# Nanobody mutations against an Enterobacteriaceae DEAD/DEAH box helicase

Target, DEAD/DEAH box helicase: MNQRRKVITYVDAICGSGKSTTLQHYIKSSLLTNSEAIPPRFLLVMPTHELCGQVREELEQRRRVKSYHVDTETEAVNLLISTLEYDFQHSVIICTHQCFIHYCYRAALETELQNLLRNFSIFVDE

Starting nanobody (both chains numbered sequentially): QVQLVESGGGLVQAGGSLRLSCAVSGRTVDTLIMGWFRQAPGKEREFVAGIARYADITYVADSAKGRFTISRDNAKNSVYLQMDSLKPEDTALYYCAAGTRFRRGRGTGPSDYDYWGQGTQVTVSS

Folding the sequences together gives this model.
């Protein structure tokens, strides 16, 4: 019976600096070396839908990491909630800053949404 | 006060199909995690399929994967289980279940669900 403290990891990255590639390598290495019964899960927060899509493609094509981009203009927060709670097929969930900020506003009103984030290592790319 | 009423069970020959329905009242169905469970005589209730709140993200137990499909119709406030290629091993009492709490696990255990229907019998003859 192992419980671990969840830590939100913040990444301050300059667009085009190669820090996205380093993060993707870290994620792949963590998945490859995982010895725990529950595999690690990741939430990546990006500035734009274009960057989300680019990172998703790179993870899938170059790293063979299953990832899902919350790619919608409407009701994006509901889709993010559904994905975080119920999508066990993807190790990495990717959303925009705007989507995540709105999630956080809602989570301030619903403690269970705060608890849902505890299941993820969260990386915010500025 | 959520109420669930299953229908659509019956007797069918092996290889046949059935569609189970679960009418939900008291709450809009897309705000609930919905699941189908089944129980054969002398066995514990087992998870069959589930669908996330808000989005059409689904999970189907290995024993039913490729044969059963869960879906939601918000206009009719209902959830369905389409069962194809039925086998005698699928004979059981099928229950619709609804969860109002956010899941803290995979959502495949009966304890993850707050509300249950009365069940509808499915009998598959060889």
């Amino acid at each position: 019976m192992n419980q671990r403290r969840k830590v939100i990891t913040y990444v301050d990255a300059i667009c085009g600096s190669g820090k996205s590639t380093t993060l993707q390598h870290y994620i792949k290495s963590s998945l490859l070396t995982n010895s725990e019964a529950i595999p690690p899960r990741f939430l990546l927060v990006m500035p734009t839908h274009e960057l989300c899509g680019q990172v998703r493609e790179e993870l899938e094509q170059r790293r063979r990491v299953k990832s899902y981009h919350v790619d919608t203009e409407t009701e994006a927060v509901n889709l993010l909630i559904s994905t975080l709670e119920y999508d066990f097929q993807h190790s990495v969930i990717i959303c925009t800053h705007q989507c995540f900020i709105h999630y956080c506003y809602r989570a301030a009103l619903e403690t269970e949404l705060q608890n849902l984030l505890r299941n993820f290592s969260i990386f915010v790319d500025e | 006060q959520v109420q669930l009423v299953e229908s659509g069970g019956g007797l069918v020959q092996a290889g046949g199909s059935l569609r189970l329905s679960c009418a939900v009242s008291g709450r809009t169905v897309d705000t609930l995690i919905m699941g189908w469970f089944r129980q054969a005589p002398g066995k514990e209730r087992e998870f069959v399929a589930g669908i996330a709140r808000y989005a059409d993200i689904t999970y189907v137990a290995d024993s039913a994967k490729g044969r059963f499909t869960i879906s939601r119709d918000n206009a009719k406030n209902s959830v369905y289980l389409q069962m194809d290629s039925l086998k005698p091993e699928d004979t059981a009492l099928y229950y619709c279940a609804a969860g109002t709490r956010f899941r803290r696990g995979r959502g495949t255990g009966p304890s993850d669900y707050d509300y249950w229907g009365q069940g509808t019998q499915v009998t598959v003859s060889s």

All structures and binding effects here are predicted; none are measured.

## Ile57→Arg, Phe102→Tyr and Gly105→Ser

After these mutations, the binder is predicted to hold the target more tightly than the starting design does. In CDR2, Arg57 adds a hydrogen bond to target Thr83. In CDR3, Tyr102 keeps its packing on target Ile81, Glu112 and Leu113, trades Glu85 for Leu116, and hydrogen-bonds to Glu110. Ser105 makes a backbone hydrogen bond with target Glu85, and binder Arg104 now bonds to the backbone of target Leu84 and Asp87. The added polar contacts plausibly help, though no mutation is isolated. All three carry forward.

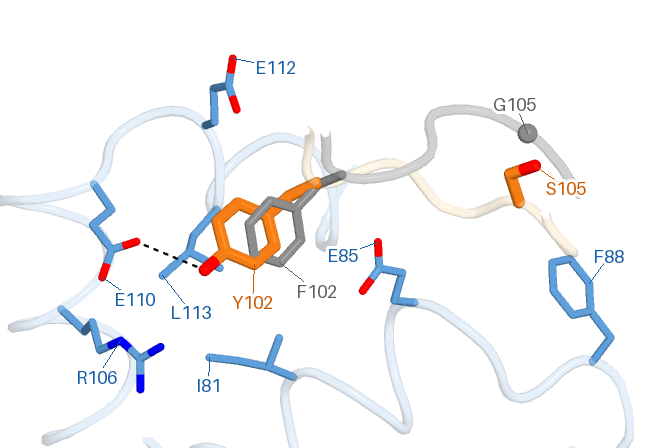
Phe102→Tyr and Gly105→Ser (old side chains gray, new orange) beside target Ile81, Glu85, Glu110 and Leu113 (blue). Only one of the repeated predictions is pictured each time, with dashes for its possible hydrogen bonds; the discussion ignores those that don't recur across predictions.

## Ile33→Val and Tyr113→Met

With this pair, predicted affinity falls below that of the best design so far. Val33 in CDR1 packs on target Tyr86, whereas isoleucine only grazed Glu85. Binder position 113 has no lasting target contact either way, so the contacts leave the decline unexplained. Neither is kept.

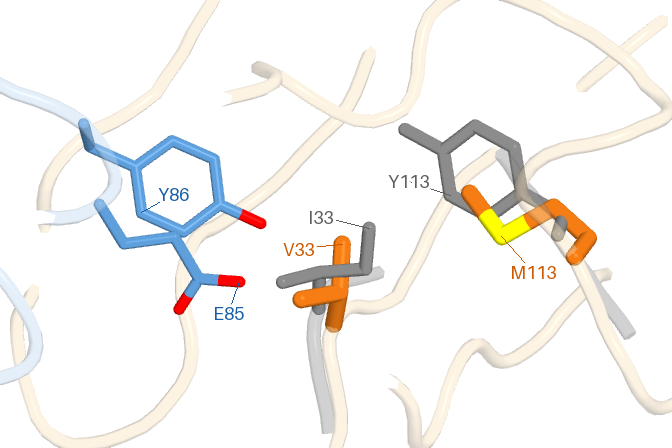
Ile33→Val and Tyr113→Met, with target Glu85 and Tyr86.

## Thr100→Tyr and Arg106→Lys

This CDR3 mutant is predicted to bind far less tightly than the best design so far. It has no reliable docked position. Binder Thr100 made no stable contact, while binder Arg106 lay against target Phe88. Lysine keeps the charge but lacks the flat guanidinium that suits an aromatic ring; alternatively, tyrosine may crowd the loop.

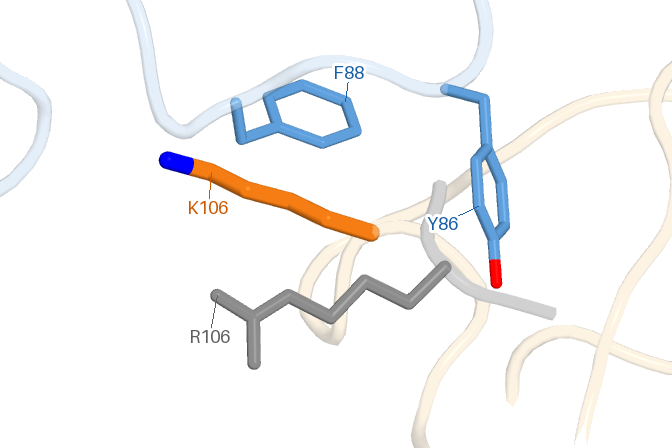
Arg106→Lys, with target Tyr86 and Phe88.

## Ile51→Lys and Arg101→Val

Computed for this pair: much weaker binding. The model cannot place the binder with confidence. Binder Ile51 only brushed target Tyr86, and binder Arg101 lay at the edge of target Glu85 and Glu112. Removing a positive charge near those acids could hurt, as could putting one at a position that usually faces the nanobody's core.

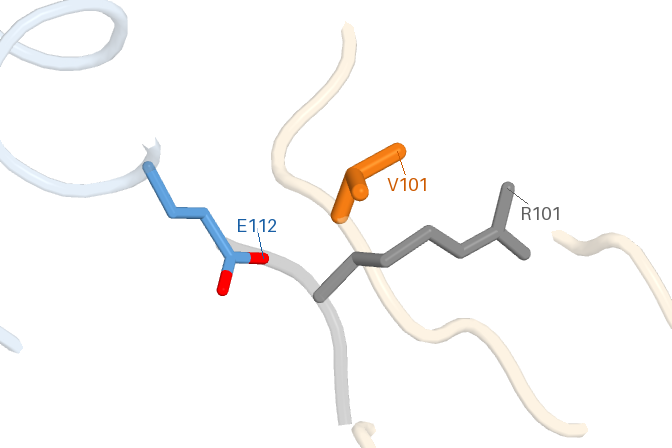
Arg101→Val, with target Glu112.

## Arg53→Ala and Tyr54→Leu

This CDR2 mutant is predicted to bind far more weakly than the best design so far. Its placement is uncertain. Binder Arg53 formed a salt bridge with target Glu85, and binder Tyr54 packed on target Asn78 and Ile81 while hydrogen-bonding to target Arg106. Neither replacement can supply those polar side-chain interactions, which may explain the drop.

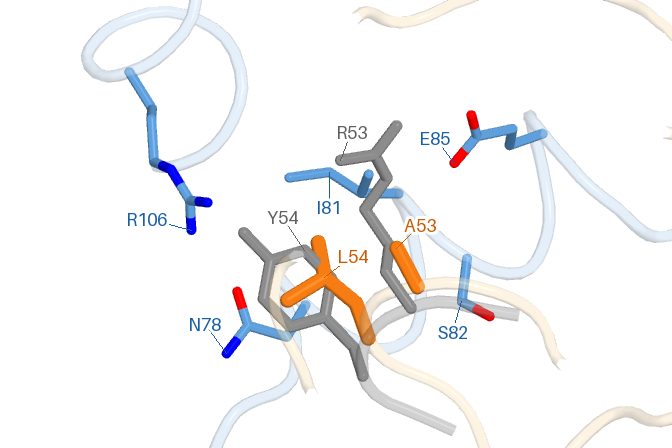
Arg53→Ala and Tyr54→Leu laid onto the earlier design's pose, with target Asn78, Ile81, Glu85 and Arg106.

## Thr100→Leu and Arg104→Met

Note on this pair: predicted binding goes down. Binder position 100 stays out of steady contact. Met104 packs on target Asn119, giving up arginine's packing on Phe88 and hydrogen bonds to the backbone of Leu84 and Asp87. Those losses seem to outweigh any relief from repulsion by target Arg41.

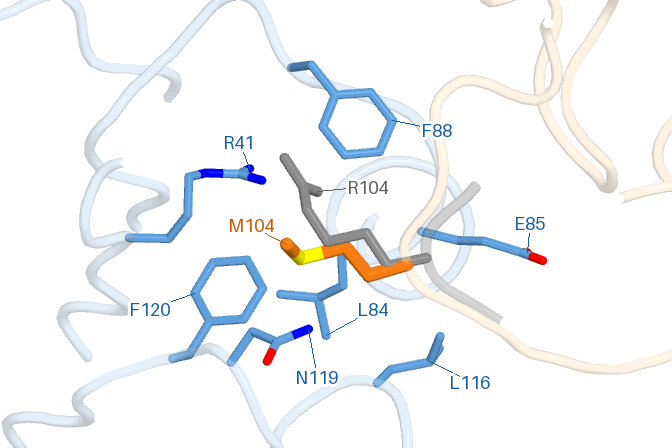
Arg104→Met, with target Arg41, Leu84, Phe88 and Asn119.

## Ile51→Tyr and Arg101→Glu

After these mutations, the binder is expected to hold on far more loosely than the best design so far. No dependable complex emerges. Glu101 would bring a negative charge toward target Glu85 and Glu112, and Tyr51 may be too bulky. Both mutants at these positions remove Ile51 and Arg101 together, so the cause stays open.

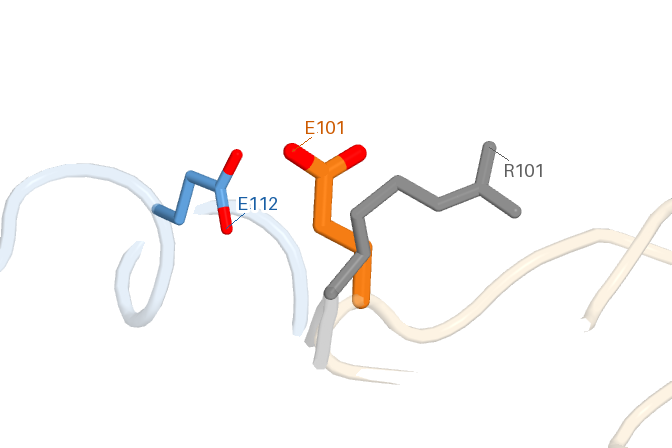
Arg101→Glu laid onto the earlier design's pose, with target Glu112.

## Tyr54→Glu and Arg104→Lys

With these substitutions, predicted affinity falls steeply. The binder has no trustworthy pose. Glu54 could in principle pair with target Arg106, but offers no ring to cover Ile81. Lys104 stays positive yet may not reproduce arginine's hydrogen bonds to the target backbone.

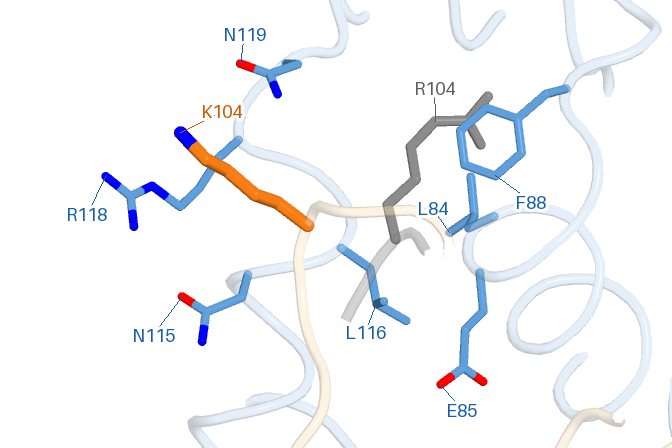
Arg104→Lys, with target Leu84, Glu85, Phe88 and Asn119.

## Ala55→Glu and Ser105→Leu

This mutant is modelled as binding far less tightly than the best design so far. Its docking is unresolved. Binder Ala55 sat lightly against target Leu79 and Ser82, and binder Ser105 bonded through its backbone to target Glu85. Larger side chains might disturb either close approach.

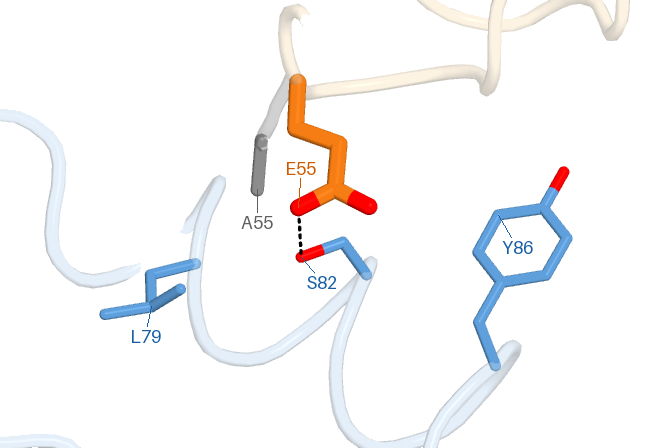
Ala55→Glu, with target Leu79, Ser82 and Tyr86.

## Ile33→Val and Gly99→Asn

Computed for this pair: tighter binding than the best design so far. Val33 again packs on target Tyr86, and Asn99 grazes target Glu85, where glycine had no steady contact. Binder Tyr102 gains hydrogen bonds to target Arg106 and Glu112, and binder Arg104 reaches target Asn119. Since Val33 also appeared in a weaker mutant, Asn99 may be helping to shape CDR3, or Met113 may have masked a benefit earlier. Both mutations carry forward.

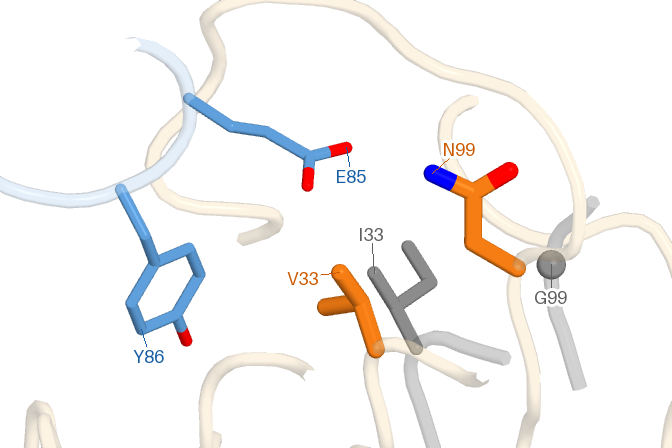
Ile33→Val and Gly99→Asn, with target Glu85 and Tyr86.

## Ala55→Leu and Tyr59→Glu

This CDR2 mutant is predicted to bind much more weakly than the best design so far. Leu55 packs on target Leu79 and Glu59 on target Tyr86, both previously faint contacts. However, hydrogen bonds from binder Ile51 to target Tyr86 and binder Tyr102 to target Arg106 disappear. The new packing may displace the binder from a better fit.

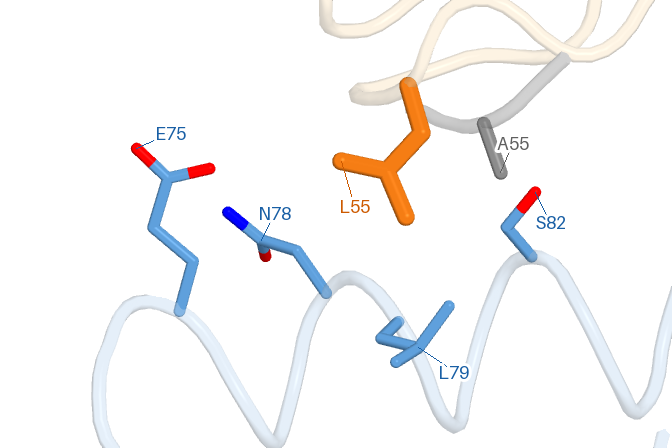
Ala55→Leu, with target Asn78, Leu79 and Ser82.

## Tyr54→Asn and Ser105→Ala

Note on this pair: predicted binding drops sharply. The complex cannot be modelled confidently. Asn54 is probably too short to both cover target Ile81 and reach target Arg106. Ala105 could in principle keep the backbone bond to target Glu85, making position 54 the likelier cause.

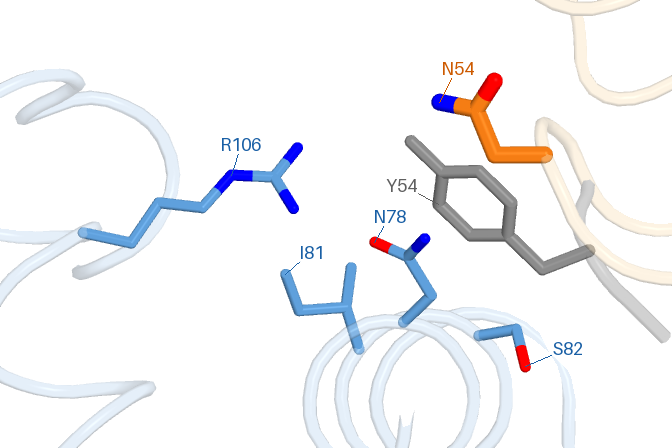
Tyr54→Asn, with target Asn78, Ile81 and Arg106.

## Tyr59→Val and Arg103→Pro

After these mutations, the predicted hold on the target is far looser. No convincing pose remains. Binder Tyr59 only skimmed target Tyr86, but binder Arg103 made a backbone hydrogen bond to target Glu85. Proline lacks an amide hydrogen and restricts the backbone, so it may distort CDR3.

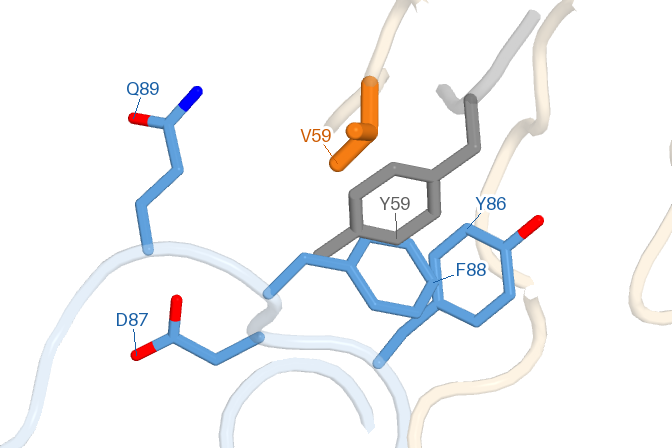
Tyr59→Val, with target Tyr86, Asp87 and Phe88.

## Gly50→Arg, Tyr54→Trp and Arg104→Ser

With these three mutations, computed affinity falls a long way. The binder's position is uncertain. Arg50 adds bulk where glycine lay near target Tyr86, Trp54 enlarges the ring at target Ile81, and Ser104 probably cannot match arginine's reach to target Phe88, Asn119 and Phe120. Any could be responsible.

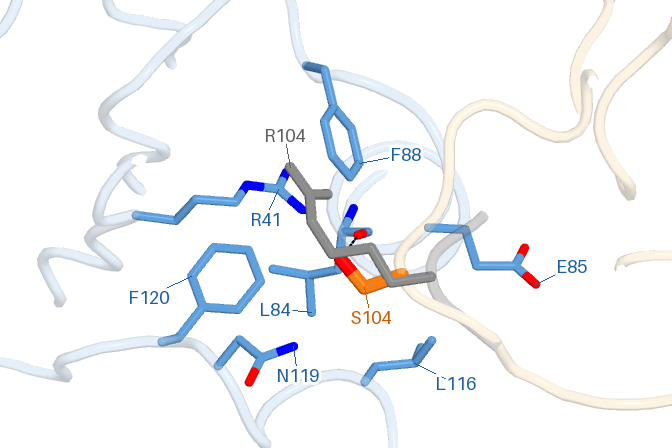
Arg104→Ser, with target Leu84, Phe88, Asn119 and Phe120.

## Tyr54→Phe and Tyr102→Thr

This mutant is predicted to bind far less tightly than the best design so far. It lacks a credible docked structure. Phe54 loses the hydroxyl available to target Arg106, and Thr102 removes the ring lying on target Ile81, Leu113 and Leu116. Losing that hydrophobic cover could be enough, so the hydroxyl's value is unclear.

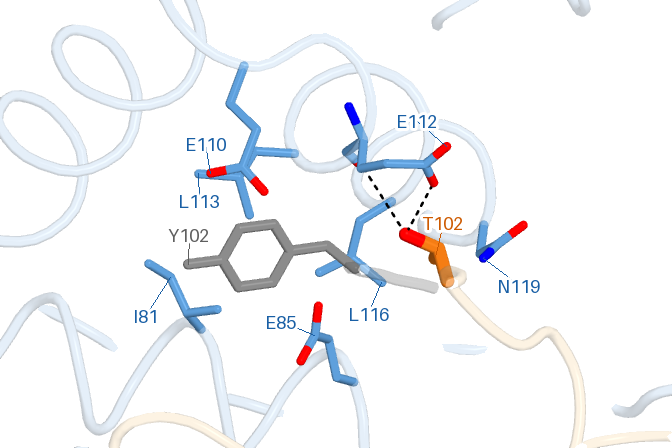
Tyr102→Thr, with target Ile81, Glu112, Leu113 and Leu116.

## Arg53→Ala and Tyr102→Asn

Computed for this pair: much weaker binding. Docking is again unreliable. Ala53 cannot form the salt bridge to target Glu85, and small, polar Asn102 seems poorly suited to the patch formed by target Ile81, Leu113 and Leu116.

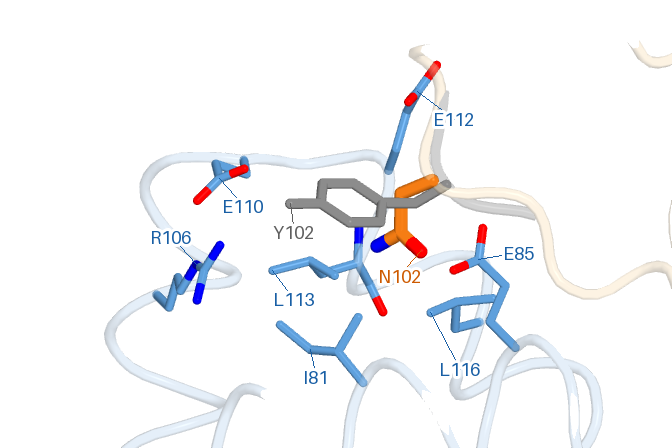
Tyr102→Asn laid onto the earlier design's pose, with target Ile81, Leu113 and Leu116.

## Tyr54→Gln and Tyr59→His

This mutant is expected to bind far more weakly than the best design so far. Gln54 keeps target Asn78 but loses Ile81 and Arg106, while His59 makes no lasting contact. Binder Val33, Arg53 and Tyr102 also lose interactions with target Tyr86, Ser82 and Arg106, respectively, suggesting that the original tyrosines help seat the wider interface.

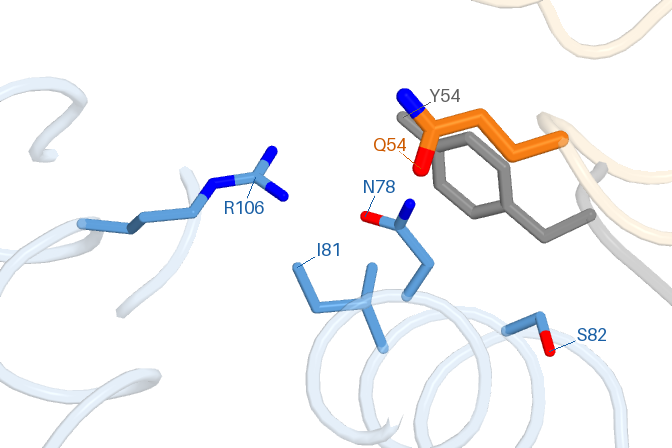
Tyr54→Gln, with target Asn78, Ile81 and Arg106.

## Tyr102→Phe and Gly107→Pro

Note on this pair: predicted binding goes up from the best design so far. Phe102 gives up hydrogen bonds to target Arg106 and Glu110 but keeps its packing and adds a backbone bond to target Asn115. Pro107 packs on target Tyr86 and bonds to it through the backbone, where glycine had no steady contact; it may also stiffen CDR3. Binder Arg104 shifts from target Arg41 toward Asn115 and Arg118, and binder Ile51 and Arg103 lose their backbone bonds. At position 102, the ring appears to matter more than the hydroxyl. Both mutations are kept.

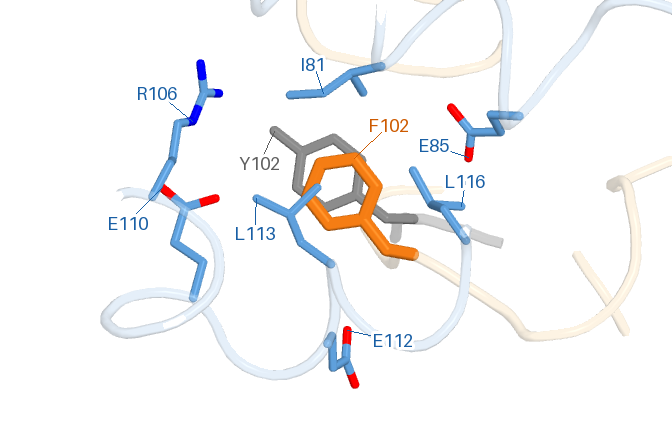
Tyr102→Phe, with target Ile81, Glu112, Leu113 and Leu116.

## The best design overall

The last mutant is the best, with a confidently modelled interface and far stronger predicted binding than the start. It carries Ile33→Val, Ile57→Arg, Gly99→Asn, Gly105→Ser and Gly107→Pro, with position 102 back to phenylalanine.

Final sequence: QVQLVESGGGLVQAGGSLRLSCAVSGRTVDTLVMGWFRQAPGKEREFVAGIARYADRTYVADSAKGRFTISRDNAKNSVYLQMDSLKPEDTALYYCAANTRFRRSRPTGPSDYDYWGQGTQVTVSS

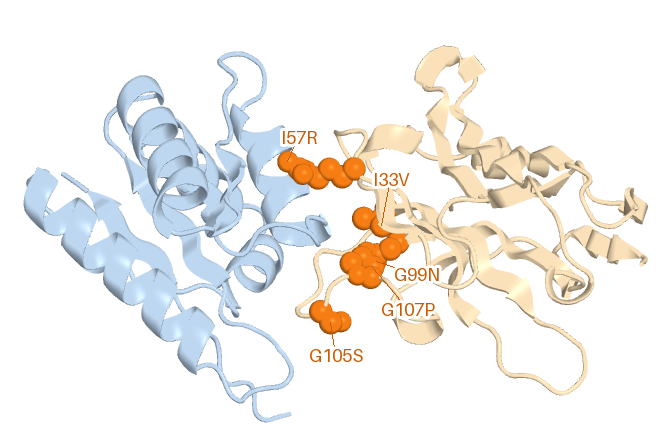
The final complex, with the target pale blue, the binder pale orange and side chains differing from the start as orange spheres.

## What this target wants from a binder

The predictions favor an aromatic ring at binder position 102, covering target Ile81, Leu113 and Leu116, and tyrosine at 54, spanning target Asn78, Ile81 and Arg106. They favor compact nonpolar side chains around target Tyr86 (binder Val33, Ala52 and Pro107), with binder Tyr59, Arg106 and Thr108 against target Phe88.

Arginines suit the target's acids: binder Arg53 pairs with Glu85, Arg57 with Asp87, and Arg101 with Glu112. Binder Arg104 also appears worth keeping, despite lying near target Arg118.

The predictions disfavor replacing Tyr54, shrinking position 102, enlarging Ala55, substituting Ile51 or Tyr59, and removing interface arginines, even for lysine. Every mutation was tested alongside others, so these preferences are inferred from combinations.